The surface this binder covers is a largely nonpolar patch on a bacterial muconolactone isomerase domain-containing protein, made of a helix, the loop leading into it and a nearby histidine, with arginine at one edge. The binder, a 91-residue helical miniprotein, lays its first two helices across it. All structures and effects here come from computer modelling, with nothing measured.

Target: MKFLVLFRMELALLSGEMATAVARMPRYAGPLEEKGKVLARYHLVGQHGGAWIYDVGSNEELERLLAMSPVYNFARYEIHPLADMPDPAAGLTEMPG

Starting binder: MTKLAILLVVIYLMSDDEELKELAFRLLEKVVDAEDKGFGPEDISDKDIEDIIYALEEFINNHDFSDNPKLYKEFRSMLEEYKEILRKRRQ

Modelled complex:
């Protein structure tokens, strides 16, 4: 199951704890990328946040992985479940003619 | 070094200079690691002090603080603090 997870850092919460959390994101992200639980990570252009693609087995797994993020308490989250899109061109390519 | 870490994350999040953002993040990791070990500014290498000064000065000189003069003062104060630390080490 794939999810587009958008998060934006809440600068009103800027603190030593938030700075520590940001510094620790590679320790959180690295193992998840190695396990295939995070497929891609992007910065949100013009915003203080990220767009990550999670690939997990359940909503419960996603919730657990997000709660483990060092920045979970310092960011606002949007969760967008994703589905595969059928390739329209593949159907046309296989048609005779 | 909590105040420094806060300003380094500001540089990382708000700078439009990718090299400066990368430097700020590397410095942030070092500072947080040092704090975890109970270290203070006296335990930071001269090279890292120089990199901290460079990062603060570059951000001060290139960021528009018009809407946040309090933040400007915090960056200026931190810059002067670390310049003084380096000056004292060289006496």
């Amino acid at each position: 199951m794939k999810f587009l997870v958008l998060f934006r850092m809440e600068l009103a919460l800027l603190s030593g704890e938030m700075a520590t959390a940001v510094a620790r994101m590679p320790r959180y992200a690295g193992p998840l990328e190695e396990k295939g639980k995070v497929l891609a990570r992007y910065h949100l252009v013009g915003q203080h946040g990220g767009a990550w693609i999670y690939d997990v087995g359940s909503n419960e797994e996603l919730e657990r992985l997000l709660a483990m993020s060092p920045v979970y308490n310092f960011a606002r989250y949007e969760i967008h479940p994703l589905a595969d899109m059928p390739d329209p061109a593949a159907g046309l390519t296989e048609m005779p003619g | 070094m909590t105040k420094l870490a806060i300003l380094l994350v500001v540089i990382y999040l708000m700078s439009d200079d990718e090299e400066l953002k990368e430097l700020a993040f590397r410095l942030l990791e070092k500072v947080v690691d040092a704090e975890d070990k109970g270290f203070g500014p006296e335990d930071i290498s001269d090279k890292d002090i120089e990199d901290i000064i460079y990062a603060l000065e570059e951000f001060i000189n290139n960021h528009d603080f018009s809407d946040n003069p309090k933040l400007y003062k915090e960056f200026r104060s931190m810059l002067e603090e670390y310049k003084e630390i380096l000056r004292k080490r060289r006496q």

At the outset, the binder's first helix meets the target's Leu14 to Gly16, Ala19, Val22 and His48, while its second runs along target residues from Thr20 to Pro26. Every substitution is in the binder, and each design is built on and compared with the best so far, the incumbent.

## Design 1

Would Leu13Val/Met14Phe/Phe25Lys be expected to bind less well than the incumbent, our starting binder?

Prediction: Yes, far less well. Originally Leu13 makes a backbone hydrogen bond to the target's His48, Met14 rests against that histidine, and Phe25 covers the target's Val22, Ala23 and Pro26. The variant cannot be placed reliably. A charge on that nonpolar patch is a plausible cause, but the three changes cannot be separated.

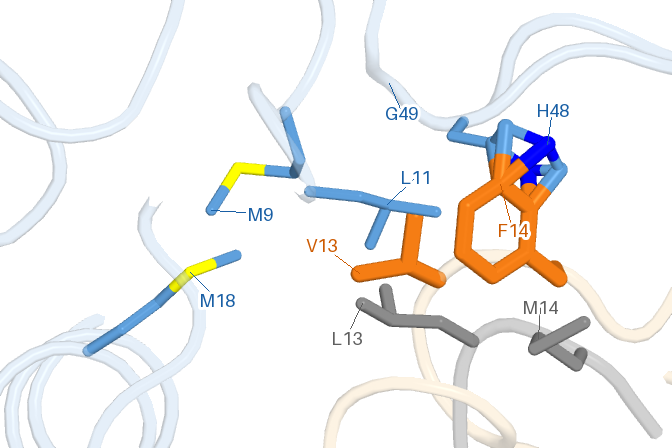
Leu13Val and Met14Phe near the target's Met9, Leu11, Met18 and His48, with old side chains gray, new ones orange and target residues blue. Here and below, any dashes link polar atoms that lie close in one sampled model; the text follows the consensus of the predictions, so the two can differ.

## Design 2

Is Ile6Phe an upgrade?

Prediction: No, a large downgrade. Ile6, in the first helix, nestles against the target's Leu14, Ser15 and Gly16, where loop turns into helix. With phenylalanine, the model finds no convincing arrangement. The rigid ring may fit this corner poorly, despite being nonpolar.

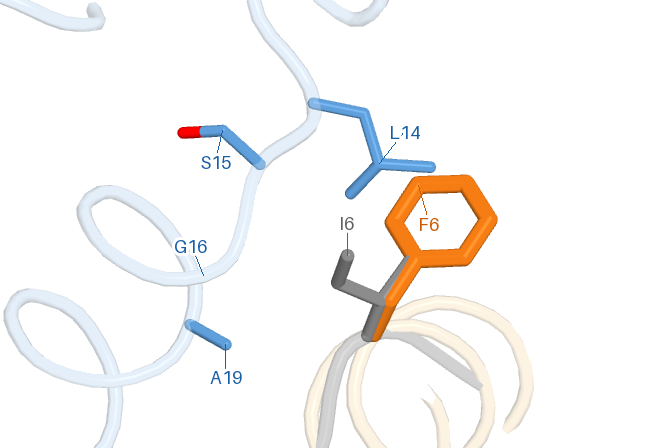
Ile6Phe, laid onto the earlier pose, beside the target's Leu14, Ser15, Gly16 and Ala19.

## Design 3

Would ordering Glu29Phe give us a better binder?

Prediction: No, a much worse one. Glu29, in the second helix, only grazes the target's Ala23 and Pro26, and the variant's position on the target is uncertain. Such light contact explains little, though this rim may lack room for a ring.

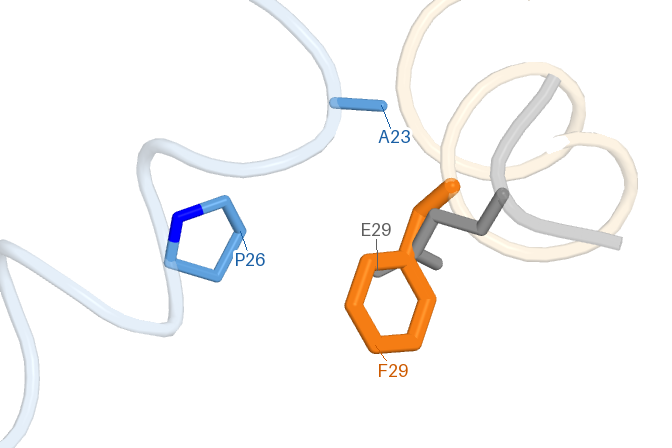
Glu29Phe beside the target's Ala23 and Pro26.

## Design 4

Which word fits the modelled binding of Ile6Ser, stronger or weaker?

Prediction: Weaker, by a wide margin. Small, polar serine replaces the isoleucine lying against the target's Leu14 to Gly16, and no dependable complex emerges. Since larger and smaller residues both lose, this corner probably needs isoleucine's shape as well as its nonpolar surface.

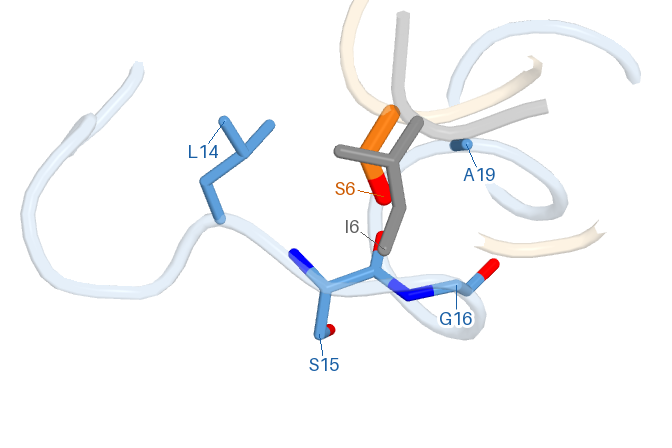
Ile6Ser beside the target's Leu14, Ser15, Gly16 and Ala19.

## Design 5

Plainly put, does Lys88Arg help or harm predicted binding?

Prediction: It harms. Position 88 lies in the fourth helix, and neither side chain makes lasting contact with the target. Elsewhere, the binder's Leu13 gains contact with the target's His48. The contacts do not explain the decline.

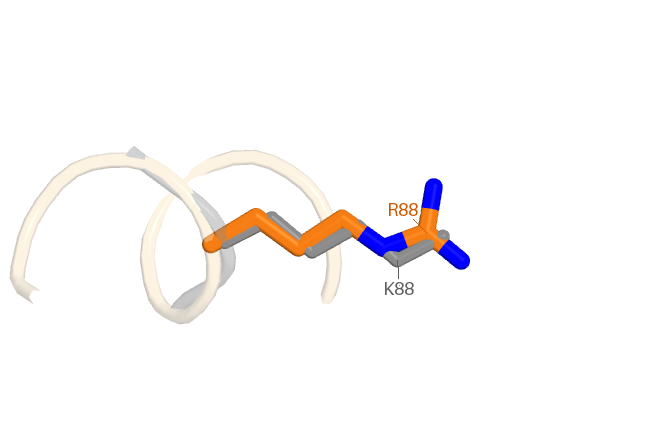
Lys88Arg, with the old binder laid onto the new pose and no target residue close enough to draw.

## Design 6

Is Ile6Asn/Val9Ile/Phe25Met predicted to improve on the incumbent?

Prediction: No, it is a long step backward. In the incumbent, Ile6 meets the target's loop, Val9 touches its Ala19 and Val22, and Phe25 lies farther along the same target helix. The variant has no trustworthy placement. Losing Ile6 is a likely contributor, given the earlier results, but is not isolated here.

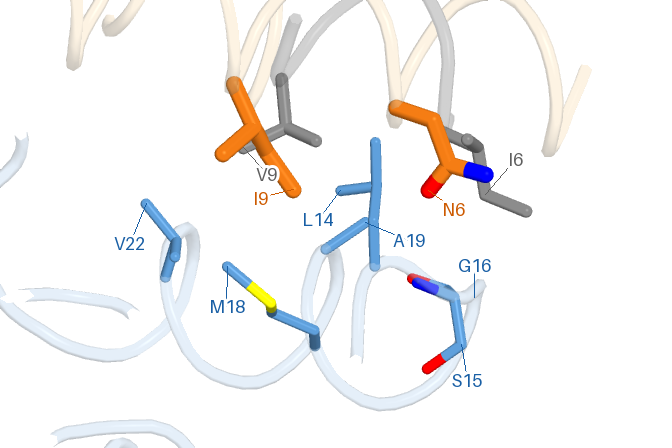
Ile6Asn and Val9Ile near the target's Leu14 to Gly16, Met18, Ala19 and Val22.

## Design 7

Would Val10Ala be expected to bind less well than the incumbent?

Prediction: No, it would bind better. Alanine keeps valine's contact with the target's Leu14, and the binder's Leu13 now reaches the target's Leu11. The smaller side chain may let the first helix settle closer, and alanine also favors helices more than valine does. This design becomes the incumbent.

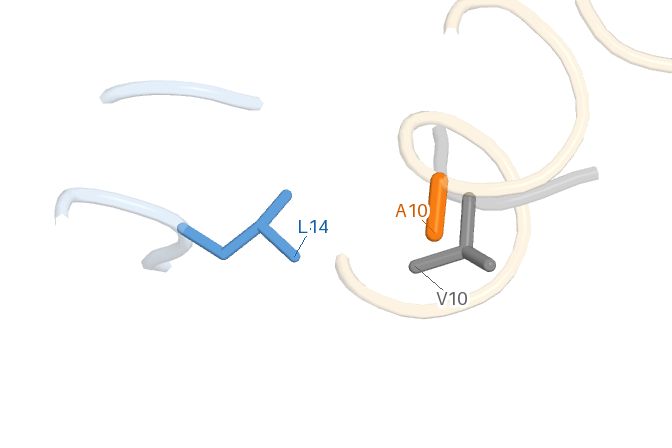
Val10Ala beside the target's Leu14.

## Design 8

Is Leu13Val/Glu29Asp/Asp36Glu an upgrade?

Prediction: No, a steep downgrade. Val13 keeps leucine's contacts with the target's Met9 and Leu11 and the backbone hydrogen bond to His48, and now also leans on that histidine. Asp29 still brushes the target's Ala23 but loses Pro26, while Glu36 preserves the salt bridge to its Arg24.

These modest shifts hardly explain the drop. Valine and aspartate are poorer helix formers than the residues they replace, which might matter. We keep the incumbent.

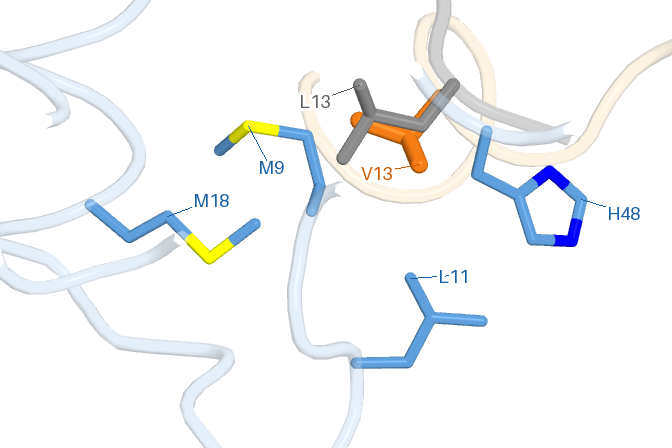
Leu13Val among the target's Met9, Leu11, Met18 and His48.

## Design 9

Would ordering Asp36Glu alone give us a better binder?

Prediction: Yes, a better one. Both acids form a salt bridge from the second helix to the target's Arg24, but glutamate's extra carbon may allow a more relaxed geometry. This points to positions 13 and 29 as the likelier trouble in Design 8. Glu36 joins Ala10 in the incumbent.

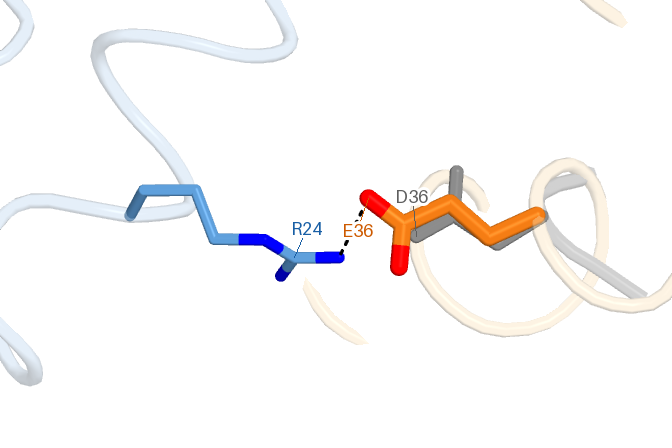
Asp36Glu beside the target's Arg24.

## Design 10

Is the modelled binding of Phe25Met/Glu74Asn/Lys88Arg stronger or weaker?

Prediction: Weaker. Met25 retains the target's Val22 and Pro26 but gives up Ala23, while the binder's Lys21 gains the target's His43. Positions 74 and 88, in the fourth helix, have no steady contact before or after. Because Lys88Arg already loses alone, we cannot pin this on methionine.

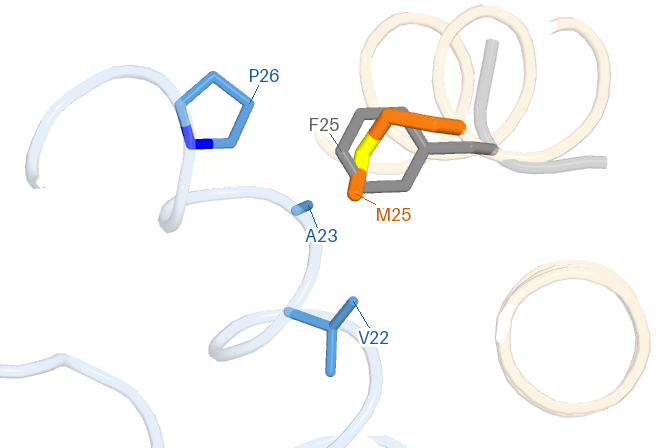
Phe25Met beside the target's Val22, Ala23 and Pro26.

## Design 11

Does Val9Ala/Glu18Tyr/Phe25Met help or harm predicted binding?

Prediction: It helps. Tyr18, in the second helix, rests against His43 on a target strand, where glutamate had no regular partner. Ala9 keeps the target's Ala19 and releases Val22, and Met25 again holds Val22 and Pro26 without Ala23. The binder's Lys21 and Glu29 gain contact with the target's His43 and Pro26, respectively, while its Leu28 loses Ala19.

An aromatic ring suits a histidine neighbor, and smaller side chains may let the helices reseat, but no single substitution can claim the credit. All three are carried forward.

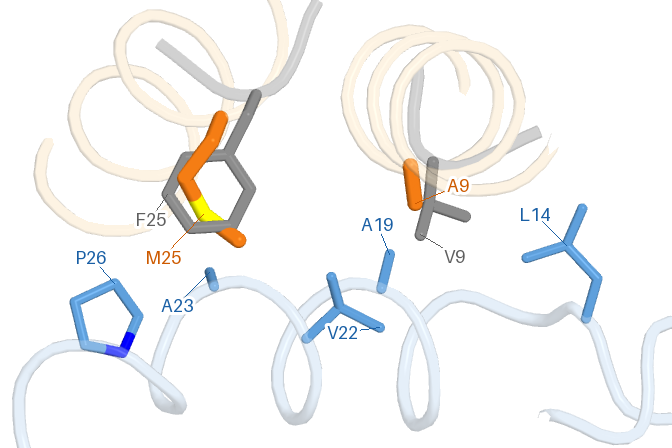
Phe25Met and Val9Ala near the target's Leu14, Ala19, Val22, Ala23 and Pro26.

## Design 12

Is Leu28Phe predicted to improve on the incumbent?

Prediction: No, it is a major step backward. Leu28, in the second helix, sits against the target's Val22 and Ala23. With phenylalanine, the model cannot settle on a complex, perhaps because the ring crowds two closely fitted helices.

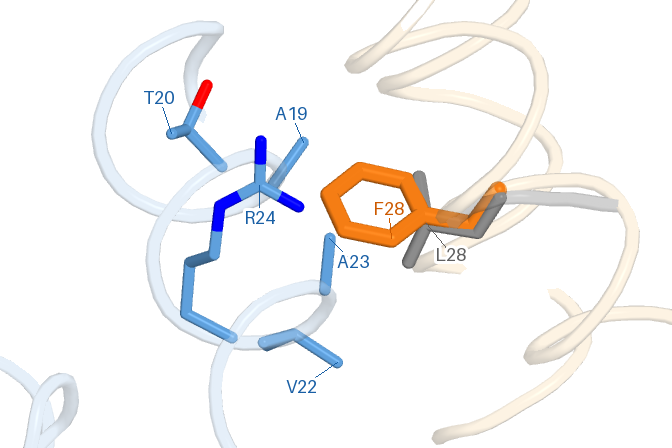
Leu28Phe, laid onto the earlier pose, near the target's Ala19, Thr20, Val22, Ala23 and Arg24.

## Design 13

Would Ala9Leu be expected to bind less well than the incumbent?

Prediction: Yes, much less well. Alanine touches only the target's Ala19, whereas leucine also reaches Leu14, Met18 and Val22, and the binder's Met25 and Glu29 pick up Ala23. However, the binder's Met14 loses the target's Leu11, and Lys21 loses His43. The added bulk seems to tilt the binder away from those partners.

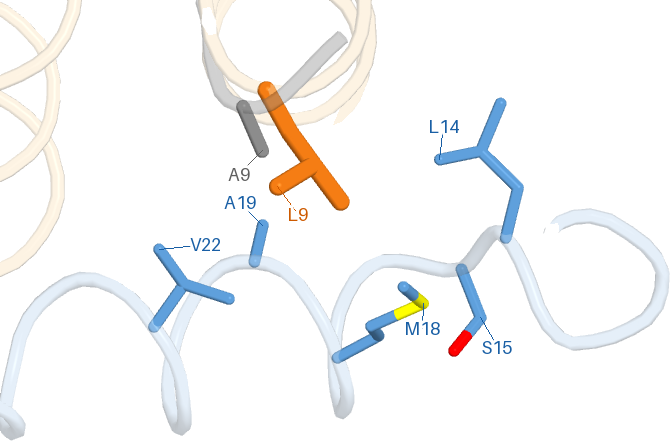
Ala9Leu among the target's Leu14, Ser15, Met18, Ala19 and Val22.

## Design 14

Is Thr2Ser/Ala10Val/Glu36Leu an upgrade?

Prediction: No, a downgrade. Position 2 skims the target's Gly16 either way. Val10 presses on the target's Leu14, which alanine by now only brushes, and the binder's Leu13 loses Leu11. Uncharged Leu36 cannot keep the salt bridge to Arg24. Undoing both earlier single gains probably accounts for the decline, in unknown shares.

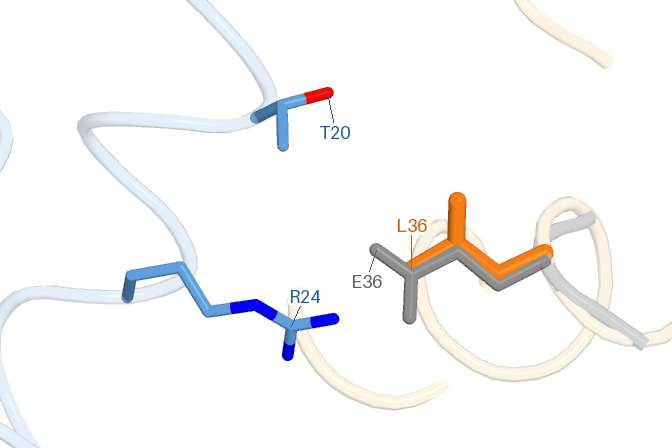
Glu36Leu near the target's Thr20 and Arg24.

## Design 15

Would ordering Leu28Ile give us a better binder?

Prediction: No, a worse one. Isoleucine keeps the target's Ala23 but loses Val22, while the binder's Glu29 gains Ala23. The two side chains are equal in size, so branching nearer the backbone probably spoils the fit.

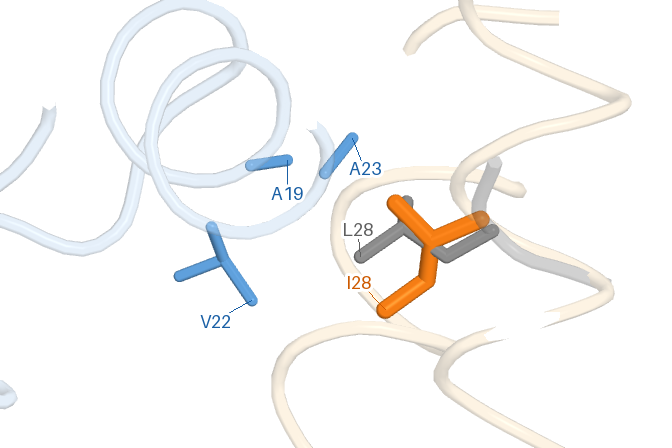
Leu28Ile near the target's Ala19, Val22 and Ala23.

## Design 16

Is the modelled binding of Leu28Met stronger or weaker?

Prediction: Weaker. Methionine keeps the target's Val22 and Ala23 and adds Ala19, so lost contacts are not the explanation. Taken with phenylalanine and isoleucine, this suggests that the site prefers leucine's particular shape.

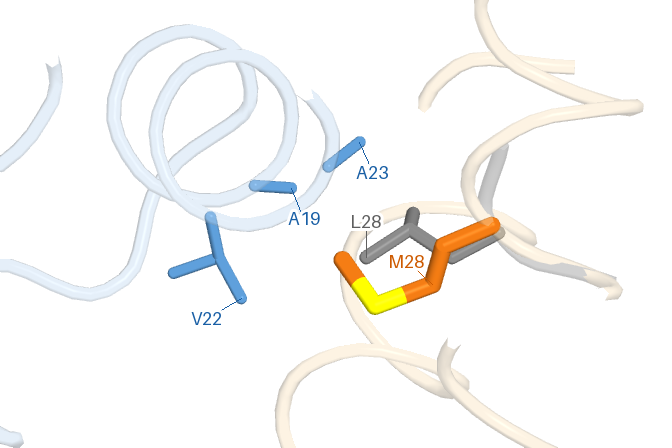
Leu28Met near the target's Ala19, Val22 and Ala23.

## Design 17

Does Ala9Glu help or harm predicted binding?

Prediction: It harms, and badly. Glutamate extends beyond the target's Ala19 to Leu14, Met18 and Val22, and forms a hydrogen bond to the Ala19 backbone. Burying a charge among nonpolar residues is costly, but since leucine also loses here, size is the likelier shared problem.

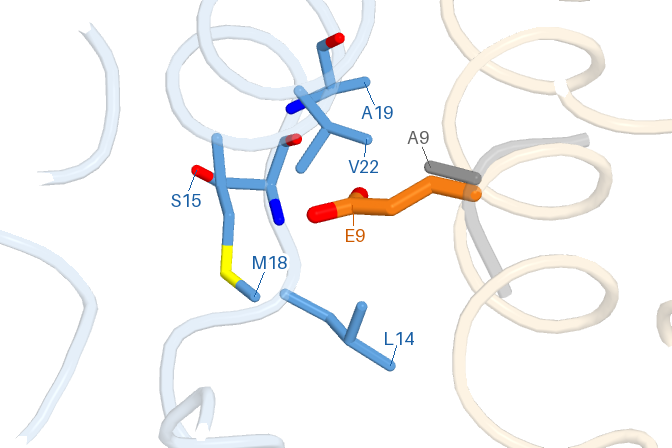
Ala9Glu among the target's Leu14, Ser15, Met18, Ala19 and Val22.

## The resulting binder

The best overall is Design 11, which carries Val9Ala/Val10Ala/Glu18Tyr/Phe25Met/Asp36Glu relative to the start. It is predicted to bind far better than the starting binder, and its interface is modelled with confidence.

Final binder: MTKLAILLAAIYLMSDDYELKELAMRLLEKVVDAEEKGFGPEDISDKDIEDIIYALEEFINNHDFSDNPKLYKEFRSMLEEYKEILRKRRQ

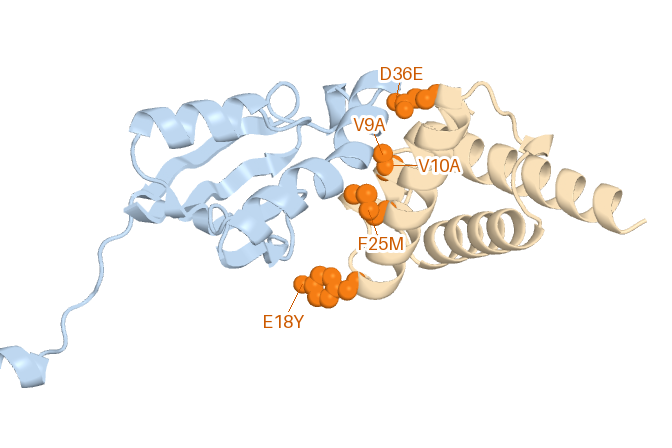
The final complex, with the target pale blue, the binder pale orange and side chains that differ from the start as orange spheres.

What does this target want? On the binder's first helix, the predictions favor isoleucine at 6 against the target's Leu14 to Gly16, and small side chains at 9 and 10, facing Ala19 and Leu14. The binder's Tyr12 meets Val22 and His43, while Leu13 and Met14 together cover Met9, Leu11 and His48, with a backbone hydrogen bond from Leu13 to His48.

On the second helix, they favor leucine at 28, flanked by nonpolar Met25 and Val32, along the target's helix. The binder's Tyr18 and Lys21 meet the target's His43, though the value of Tyr18, Met25 and Ala9 is seen only in combination. At the charged edge, glutamate is preferred at 36 opposite the target's Arg24, and the binder's Asp33 pairs with Arg24 and Arg27.

The predictions argue against phenylalanine at 6, 28 or 29, polar replacements at 6, long side chains at 9, and arginine at distant position 88. Throughout, they favor a close fit of shapes over simply touching more of the target.